Interviewer: The target is an LRRCT domain-containing protein from Ciona intestinalis.

Target sequence: MLKILILDQNRITRISELNLASHLSHESSLQELSIMRNQIHRITSDLQTPATSLRGLLYLNLGENIISKIQTGVFMFLPKLRVVKLNDNRLRIIPSYAFVTTGQMVREIYLQRNRIEVIFILAFAGQPRLQTIDLRTNMIVCLNIMFTSCVQPDVRGTRFERRMRQSLTSRGGFGVEYSSLRGVRVGGNPWSCNCTLKPLMQNTSTNQLVRSSMTSETCHNPPTMRQYDVITAIEQLHCDLT

Starting minibinder: MSKADEKLAVKIFDLFYLLDDDDDDNEDESEKLFKEIVKFYKENKKISPFLKELVEFLISVFKDDE

Predicted structure:
């Protein structure tokens, strides 16, 4: 039975073009699928077709495509999925529940070298085994302990994200436990060294992981702090305690 | 994954699909589907802990809009 399919460096525009249902048994023997260096521009219903035999999939590599959108819940029917590579794409927004699967087995998510500026609350939720998140070389100006961006009010989101933002503001935050998290990489982002980033200095294990990944990072903003060490800059900030 | 879990997950994915469309023209359809999800959830006792948590979160999010 075929367990590994590598289709790197082709001209595939949609995963459905592979016609995997005709090549694979419904037993879902495929464990690794790589479609790196293709022309995929969106990840939407392609993974949800009734005929797909991807339920055994452990490893999915979609790196070096032109993906600009992840549909909420698009990985839901990949219950054994452990590793998702989306590096070197064109993503700007990571929606809530972007990586949810019915099996909750995801361990590693690679998103480096995208254009990510917004990570919505609960973007990485539903993944109790998550160990690694790579967000290097994006457009992130601020992160909090739930790995959400410090979202500007004028940033567009789906109707679901807007409703969630309204609800959580009125009710307080919904916590997600990252007890398995060990590897966080956030280098190469245009950090804003202001009081919105100050909470990262609180002494929690999650904050310590993020701070350790920032040891060589410099501030992009404000201009008065440009090129200063991020950790040093935010330690020295005097922020309103009220 | 049980058959009840699969059916519920499909309904939730369909709701997400409607909500990912930033077009209010499907508001009635999305509200109807949400009510179907809640009904299915309440009628089935063998729903996985994750899907239970997800549905109850969706209930909290959508009740603020009513």
């Amino acid at each position: 039975m075929l367990k590994i399919l590598i289709l790197d460096q082709n001209r595939i525009t949609r995963i459905s073009e592979l016609n995997l249902a005709s090549h694979l048994s419904h037993e879902s023997s495929l464990q690794e699928l790589s479609i790196m260096r293709n022309q995929i521009h969106r990840i939407t219903s392609d993974l949800q077709t009734p005929a797909t035999s991807l339920r055994g999939l452990l490893y999915l590599n979609l790196g070096e495509n032109i993906i600009s959108k992840i549909q909420t819940g698009v990985f839901m029917f990949l219950p054994k999925l452990r590793v998702v590579k989306l590096n070197d794409n064109r993503l700007r927004i990571i929606p809530s529940y972007a990586f949810v699967t019915t099996g909750q087995m995801v361990r590693e998510i690679y998103l480096q070298r995208n254009r990510i500026e917004v990570i919505f609350i609960l973007a990485f939720a539903g993944q109790p085994r998550l160990q690694t998140i790579d967000l290097r070389t994006n457009m992130i100006v601020c992160l909090n302990i739930m790995f959400t961006s410090c979202v500007q009010p004028d940033v567009r989101g789906t109707r679901f994200e807007r409703r969630m933002r309204q609800s959580l503001t009125s009710r307080g935050g919904f916590g997600v436990e990252y007890s398995s998290l060990r590897g966080v990489r956030v280098g190469g982002n245009p950090w804003s060294c202001n009081c919105t980033l100050k909470p990262l200095m609180q002494n929690t294990s999650t904050n310590q992981l993020v701070r350790s990944s920032m040891t060589s990072e410099t501030c992009h903003n404000p201009p008065t702090m440009r090129q200063y060490d991020v950790i040093t800059a935010i330690e020295q900030l005097h922020c309103d305690l009220t | 994954m049980s058959k009840a879990d699969e059916k519920l997950a499909v309904k939730i994915f369909d709701l997400f699909y409607l909500l990912d469309d930033d077009d209010d023209d499907n508001e009635d359809e999305s509200e109807k589907l949400f009510k179907e999800i809640v009904k299915f959830y309440k009628e089935n006792k063998k729903i996985s802990p994750f899907l239970k948590e997800l549905v109850e979160f969706l209930i909290s999010v959508f009740k603020d809009d009513e």

Designer: All structures and outcomes here are computed from models of the interface, rather than measured.

Interviewer: Would the F13Q mutant bind better or worse than the starting design?

Designer: Better, by prediction. In the binder's first helix, F13 lies against target Q48, Q71, G73 and F77. Glutamine still touches F77 and adds a hydrogen bond to the G73 backbone, suggesting that this spot suits a polar tip. This mutant becomes the working design.

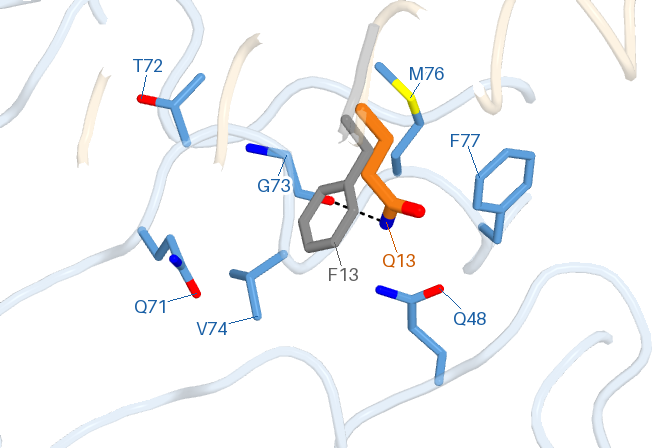
F13Q beside target Q48, G73 and F77, with the old side chain gray, the new one orange and target residues blue. Only one of the repeated predictions is pictured each time, with dashes for its possible hydrogen bonds; the text counts only contacts that most of the models share.

Interviewer: What is the expected effect of V10K with Y17F?

Designer: They are expected to enhance binding, and both carry forward. In the first helix, K10 keeps valine's contact with target F77 but loses target P50. F17 gives up tyrosine's hydrogen bond to target G73 and its contact with S45, but reaches Q48 and stays against Q71, G73 and V74. The hydroxyl seems dispensable, though neither mutation can be credited alone.

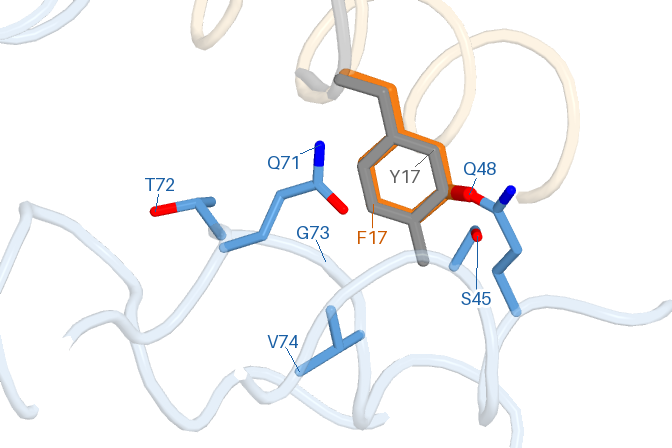
Y17F near target Q48, Q71, G73 and V74.

Interviewer: True or false: A9F with F50W strengthens binding.

Designer: False; predicted binding gets far weaker, so both are dropped. Binder A9 sits against target F77, and F50, in the third helix, against V100 and Q104. The mutant cannot be placed reliably on the target, so its contacts are unknown. Either larger side chain might crowd the interface.

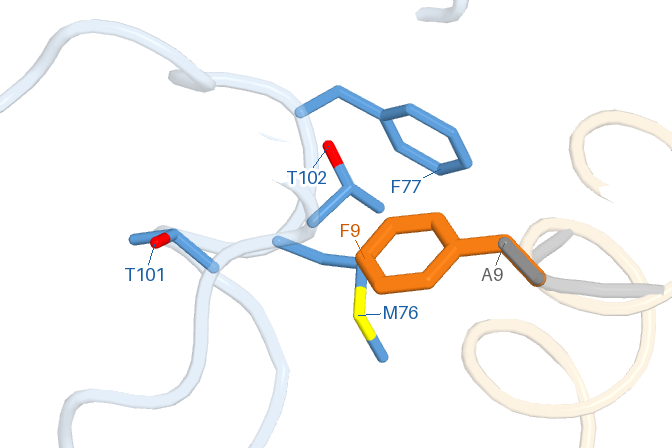
A9F, overlaid on the earlier design's pose, near target M76, F77 and T102.

Interviewer: Does I12Y with D22P strengthen binding?

Designer: No, modelled binding gets much weaker, and neither stays. Binder position 12 only grazes target M76 with either side chain. Proline removes D22's salt bridge to target R162, and binder L19 loses its backbone hydrogen bond to R159. Proline's rigidity may distort the loop after the first helix, although tyrosine could share the blame.

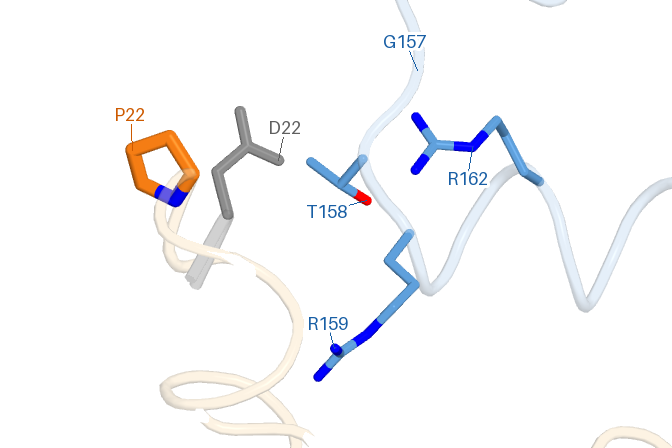
D22P near target T158, R159 and R162.

Interviewer: What is the effect of L18E with F57V?

Designer: Positive, in the prediction. In the first helix, E18 keeps leucine's backbone hydrogen bond to target R159 and adds a salt bridge, while binder D24, N26 and S30 let go of that arginine. In the third helix, V57 trades phenylalanine's contacts with target Y97, L122, F160 and M164 for F174, and binder V61 gains F160 and M164. Charge pairing or repacking could explain the gain. Both join the working design.

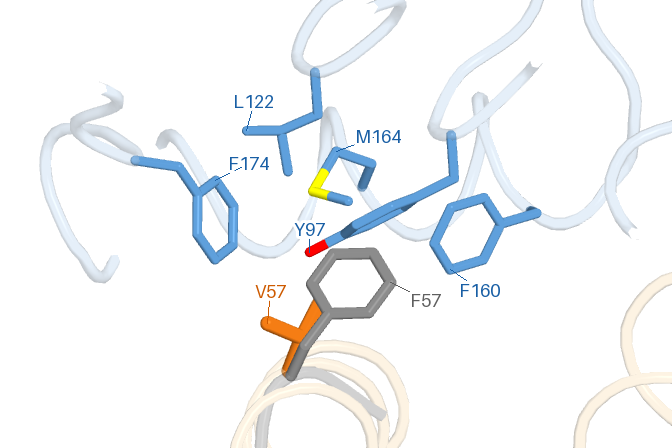
F57V among target Y97, L122, F160, M164 and F174.

Interviewer: Would D21E with D25K bind better or worse than the working design?

Designer: Neither; the prediction is about the same, and they are not kept. In the binder's loop, D21's backbone hydrogen bond to target R159 fades to a marginal contact with glutamate. Position 25 has no stable partner either way, which may be why it tolerates a charge reversal.

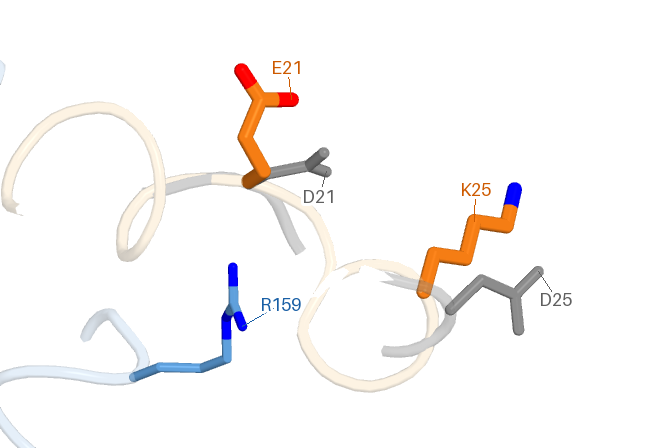
D21E and D25K, with target R159.

Interviewer: What should we expect from D5S with L19V?

Designer: They are expected to diminish binding, so both are discarded. Binder position 5 makes no lasting target contact before or after. L19, late in the first helix, rests on target R159 and F160 and bonds backbone to backbone with R159. Valine keeps only F160, and binder E18 loses its salt bridge.

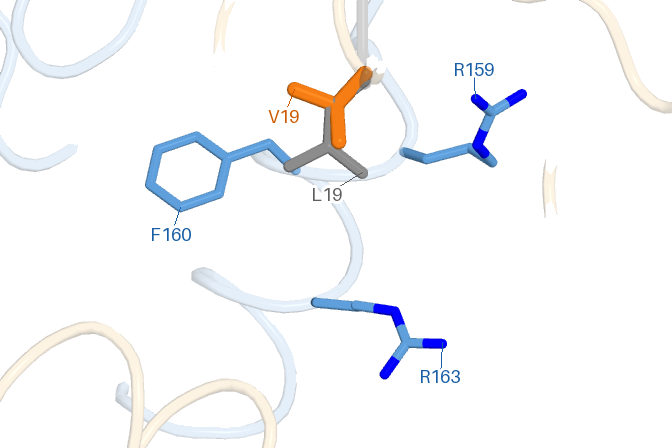
L19V near target R159, F160 and R163.

Interviewer: True or false: L19V with K32E strengthens binding.

Designer: False; computed binding gets weaker, and neither is kept. Position 32, in the binder's second helix, has no regular partner with either charge. V19 again holds only target F160, and E18 loses both links to R159. Suspicion falls on the shared valine.

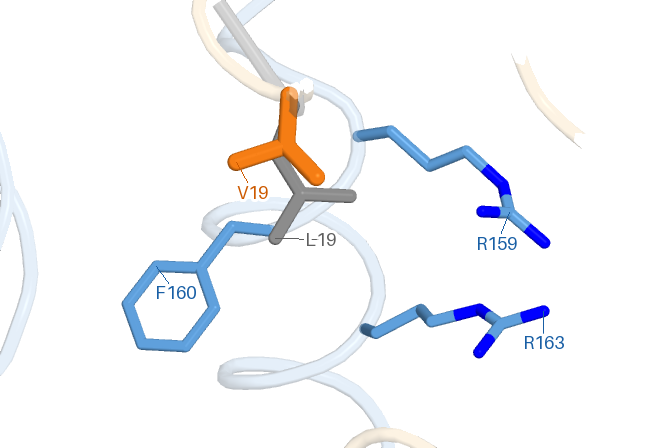
L19V with target R159 and F160.

Interviewer: Does E6L with Q13I strengthen binding?

Designer: No, predicted binding gets far weaker, and both are rejected. In the first helix, L6 exchanges a salt bridge with target R55 for contact with F77, which binder M1 and K10 lose. I13 touches target Q48, M76 and F77 but cannot make glutamine's hydrogen bond to G73. That fits a polar preference at 13, though the lost salt bridge may matter too.

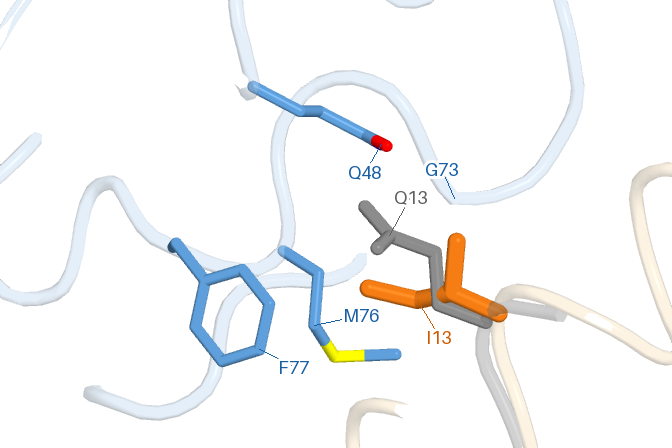
Q13I among target Q48, G73, M76 and F77.

Interviewer: What does L19V do alone?

Designer: Negative, as modelled, so leucine stays. Valine by itself loses the packing and backbone bond to target R159, along with binder E18's links to R159 and D20's hydrogen bond to target Q71. Shorter, and branched close to the backbone, it probably seats this whole end of the helix less well.

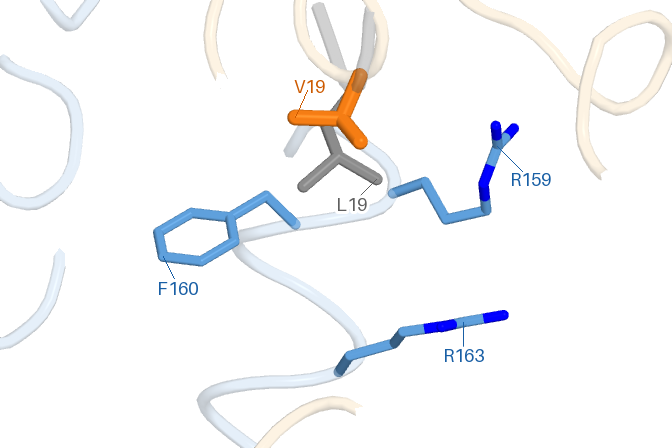
L19V beside target R159, F160 and R163.

Interviewer: Would F16Y with D23E bind better or worse?

Designer: Neither; predicted binding is about level, and the working design stands. In the first helix, Y16 touches target T72, M76 and F160 just as phenylalanine does, so the hydroxyl appears tolerated. Binder loop position 23 only goes from brushing target R159 to having no stable contact.

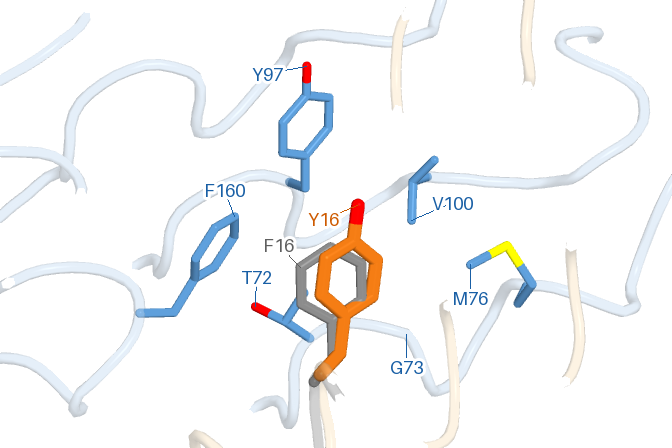
F16Y near target T72, M76 and F160.

Interviewer: What is the expected effect of M1E with L58P?

Designer: They are expected to diminish binding sharply, and both are dropped. The binder's terminal M1 touches target F77 and T102, and L58 touches F160. Neither replacement keeps those contacts. Proline may also disrupt the third helix, but the two effects cannot be separated.

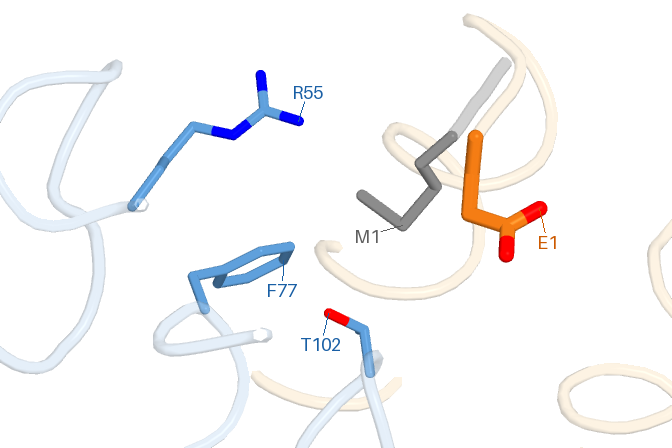
M1E near target R55, F77 and T102.

Interviewer: True or false: A9K with D24E strengthens binding.

Designer: False; modelled binding gets much weaker, so neither carries forward. Binder K9 keeps target F77 and reaches T102, while M1 loses both. In the loop, E24 turns a faint contact into a salt bridge with target R162, but binder L19 stops packing against R159. Both mutants that enlarge A9 fare badly, hinting at limited room, though each carries a second mutation.

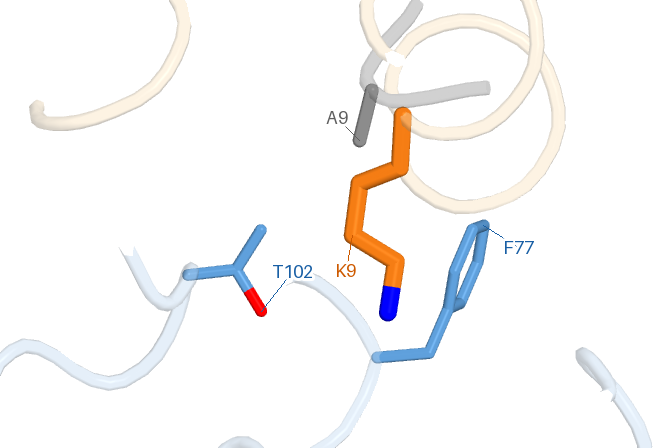
A9K beside target F77 and T102.

Interviewer: Does E53D strengthen binding?

Designer: No, predicted binding stays about the same, and E53 remains. Neither acid at this third-helix position engages the target consistently. Binder S60 loses a hydrogen bond to target S167, apparently at little cost.

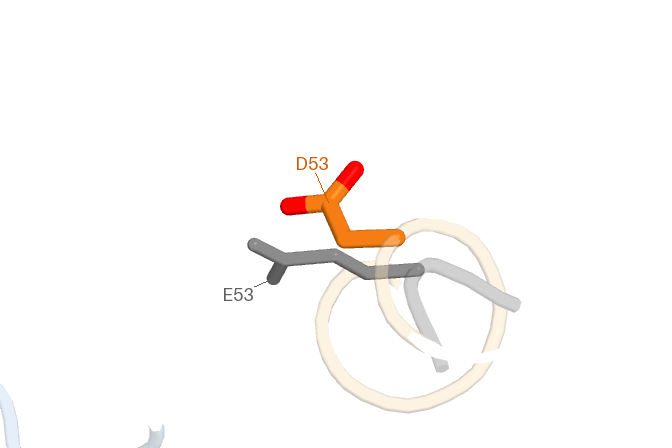
E53D, with no target residue close enough to draw.

Interviewer: What is the effect of F17Y with V57D?

Designer: Negative, by prediction, so both are set aside. Binder Y17 keeps most of phenylalanine's contacts, trading target Q48 for T72. D57 retains target F174 and adds a hydrogen bond to Y97, but a charge among aromatic rings may be costly. Binder E18's salt bridge and D20's hydrogen bond to target Q71 also disappear, so the cause is uncertain.

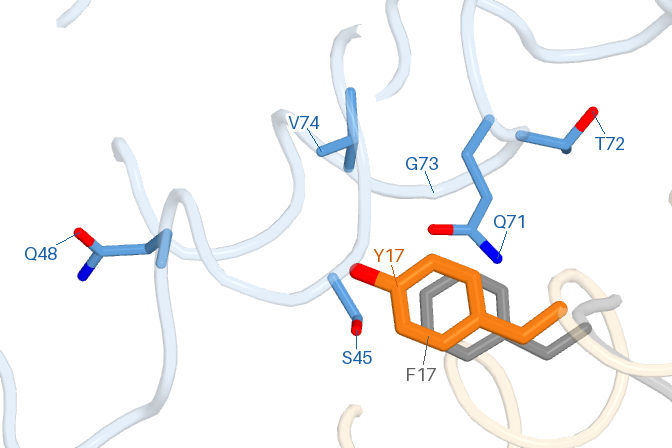
F17Y near target S45, Q48, Q71, T72, G73 and V74.

Interviewer: Would F16V with E18Q bind better or worse?

Designer: Worse, the models predict, and neither is kept. Binder V16 holds target T72 but no longer reaches M76 or F160. Neutral Q18 keeps the backbone hydrogen bond to target R159 and loses the salt bridge. Binder N26 and S30 regain hydrogen bonds to R159, seemingly without making up for the lost packing and charge.

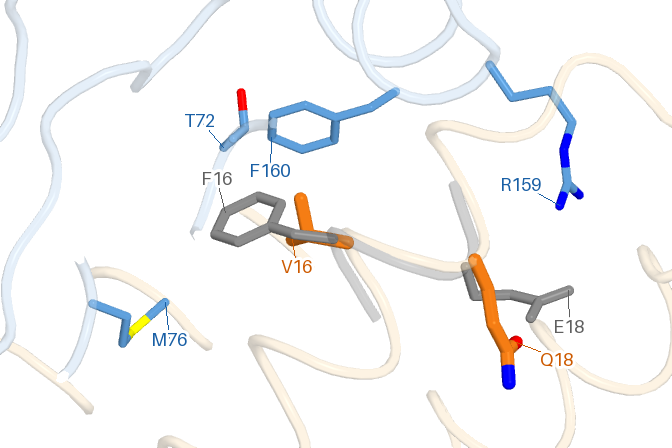
F16V and E18Q with target T72, M76, R159 and F160.

Interviewer: Which design is best overall?

Designer: The one carrying V10K, F13Q, Y17F, L18E and F57V. It has a confidently modelled interface and is predicted to bind far better than the start.

Final sequence: MSKADEKLAKKIQDLFFELDDDDDDNEDESEKLFKEIVKFYKENKKISPFLKELVEVLISVFKDDE

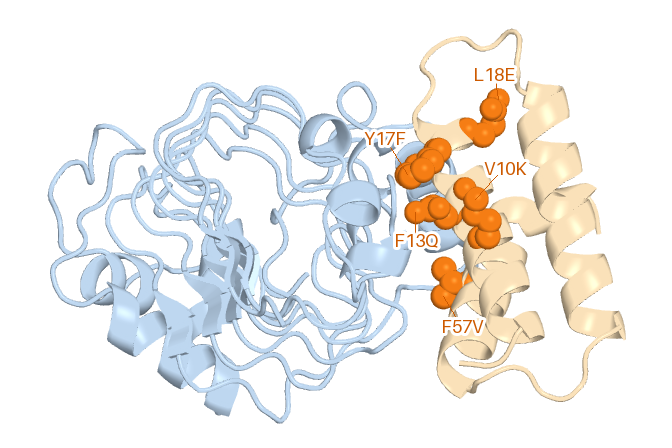
The final complex, with the target pale blue, the binder pale orange and side chains that differ from the start as orange spheres.

Interviewer: What does this target want from a binder?

Designer: The predictions favor a first helix combining packing with well-placed polar groups. The clearest preferences, each tested alone, are glutamine over phenylalanine at binder position 13, bonding to target G73, and leucine over valine at 19, against target R159 and F160.

Paired mutations give softer support for a small residue at 9, an aromatic ring at 16 and phenylalanine at 17. They also favor acids at 6, 18 and 22, facing target R55, R159 and R162. In the third helix, the best design uses hydrophobic F50, L54, V57, L58 and V61 across target V100, Y97, F174 and F160, while the second helix's E27 and E31 pair with R163.

The predictions caution against enlarging binder positions 9 and 50, shrinking 16 or 19, charging 1 or 57, and putting proline at 22 or 58. Conservative changes at the binder's periphery, such as 23 and 53, appear to offer little.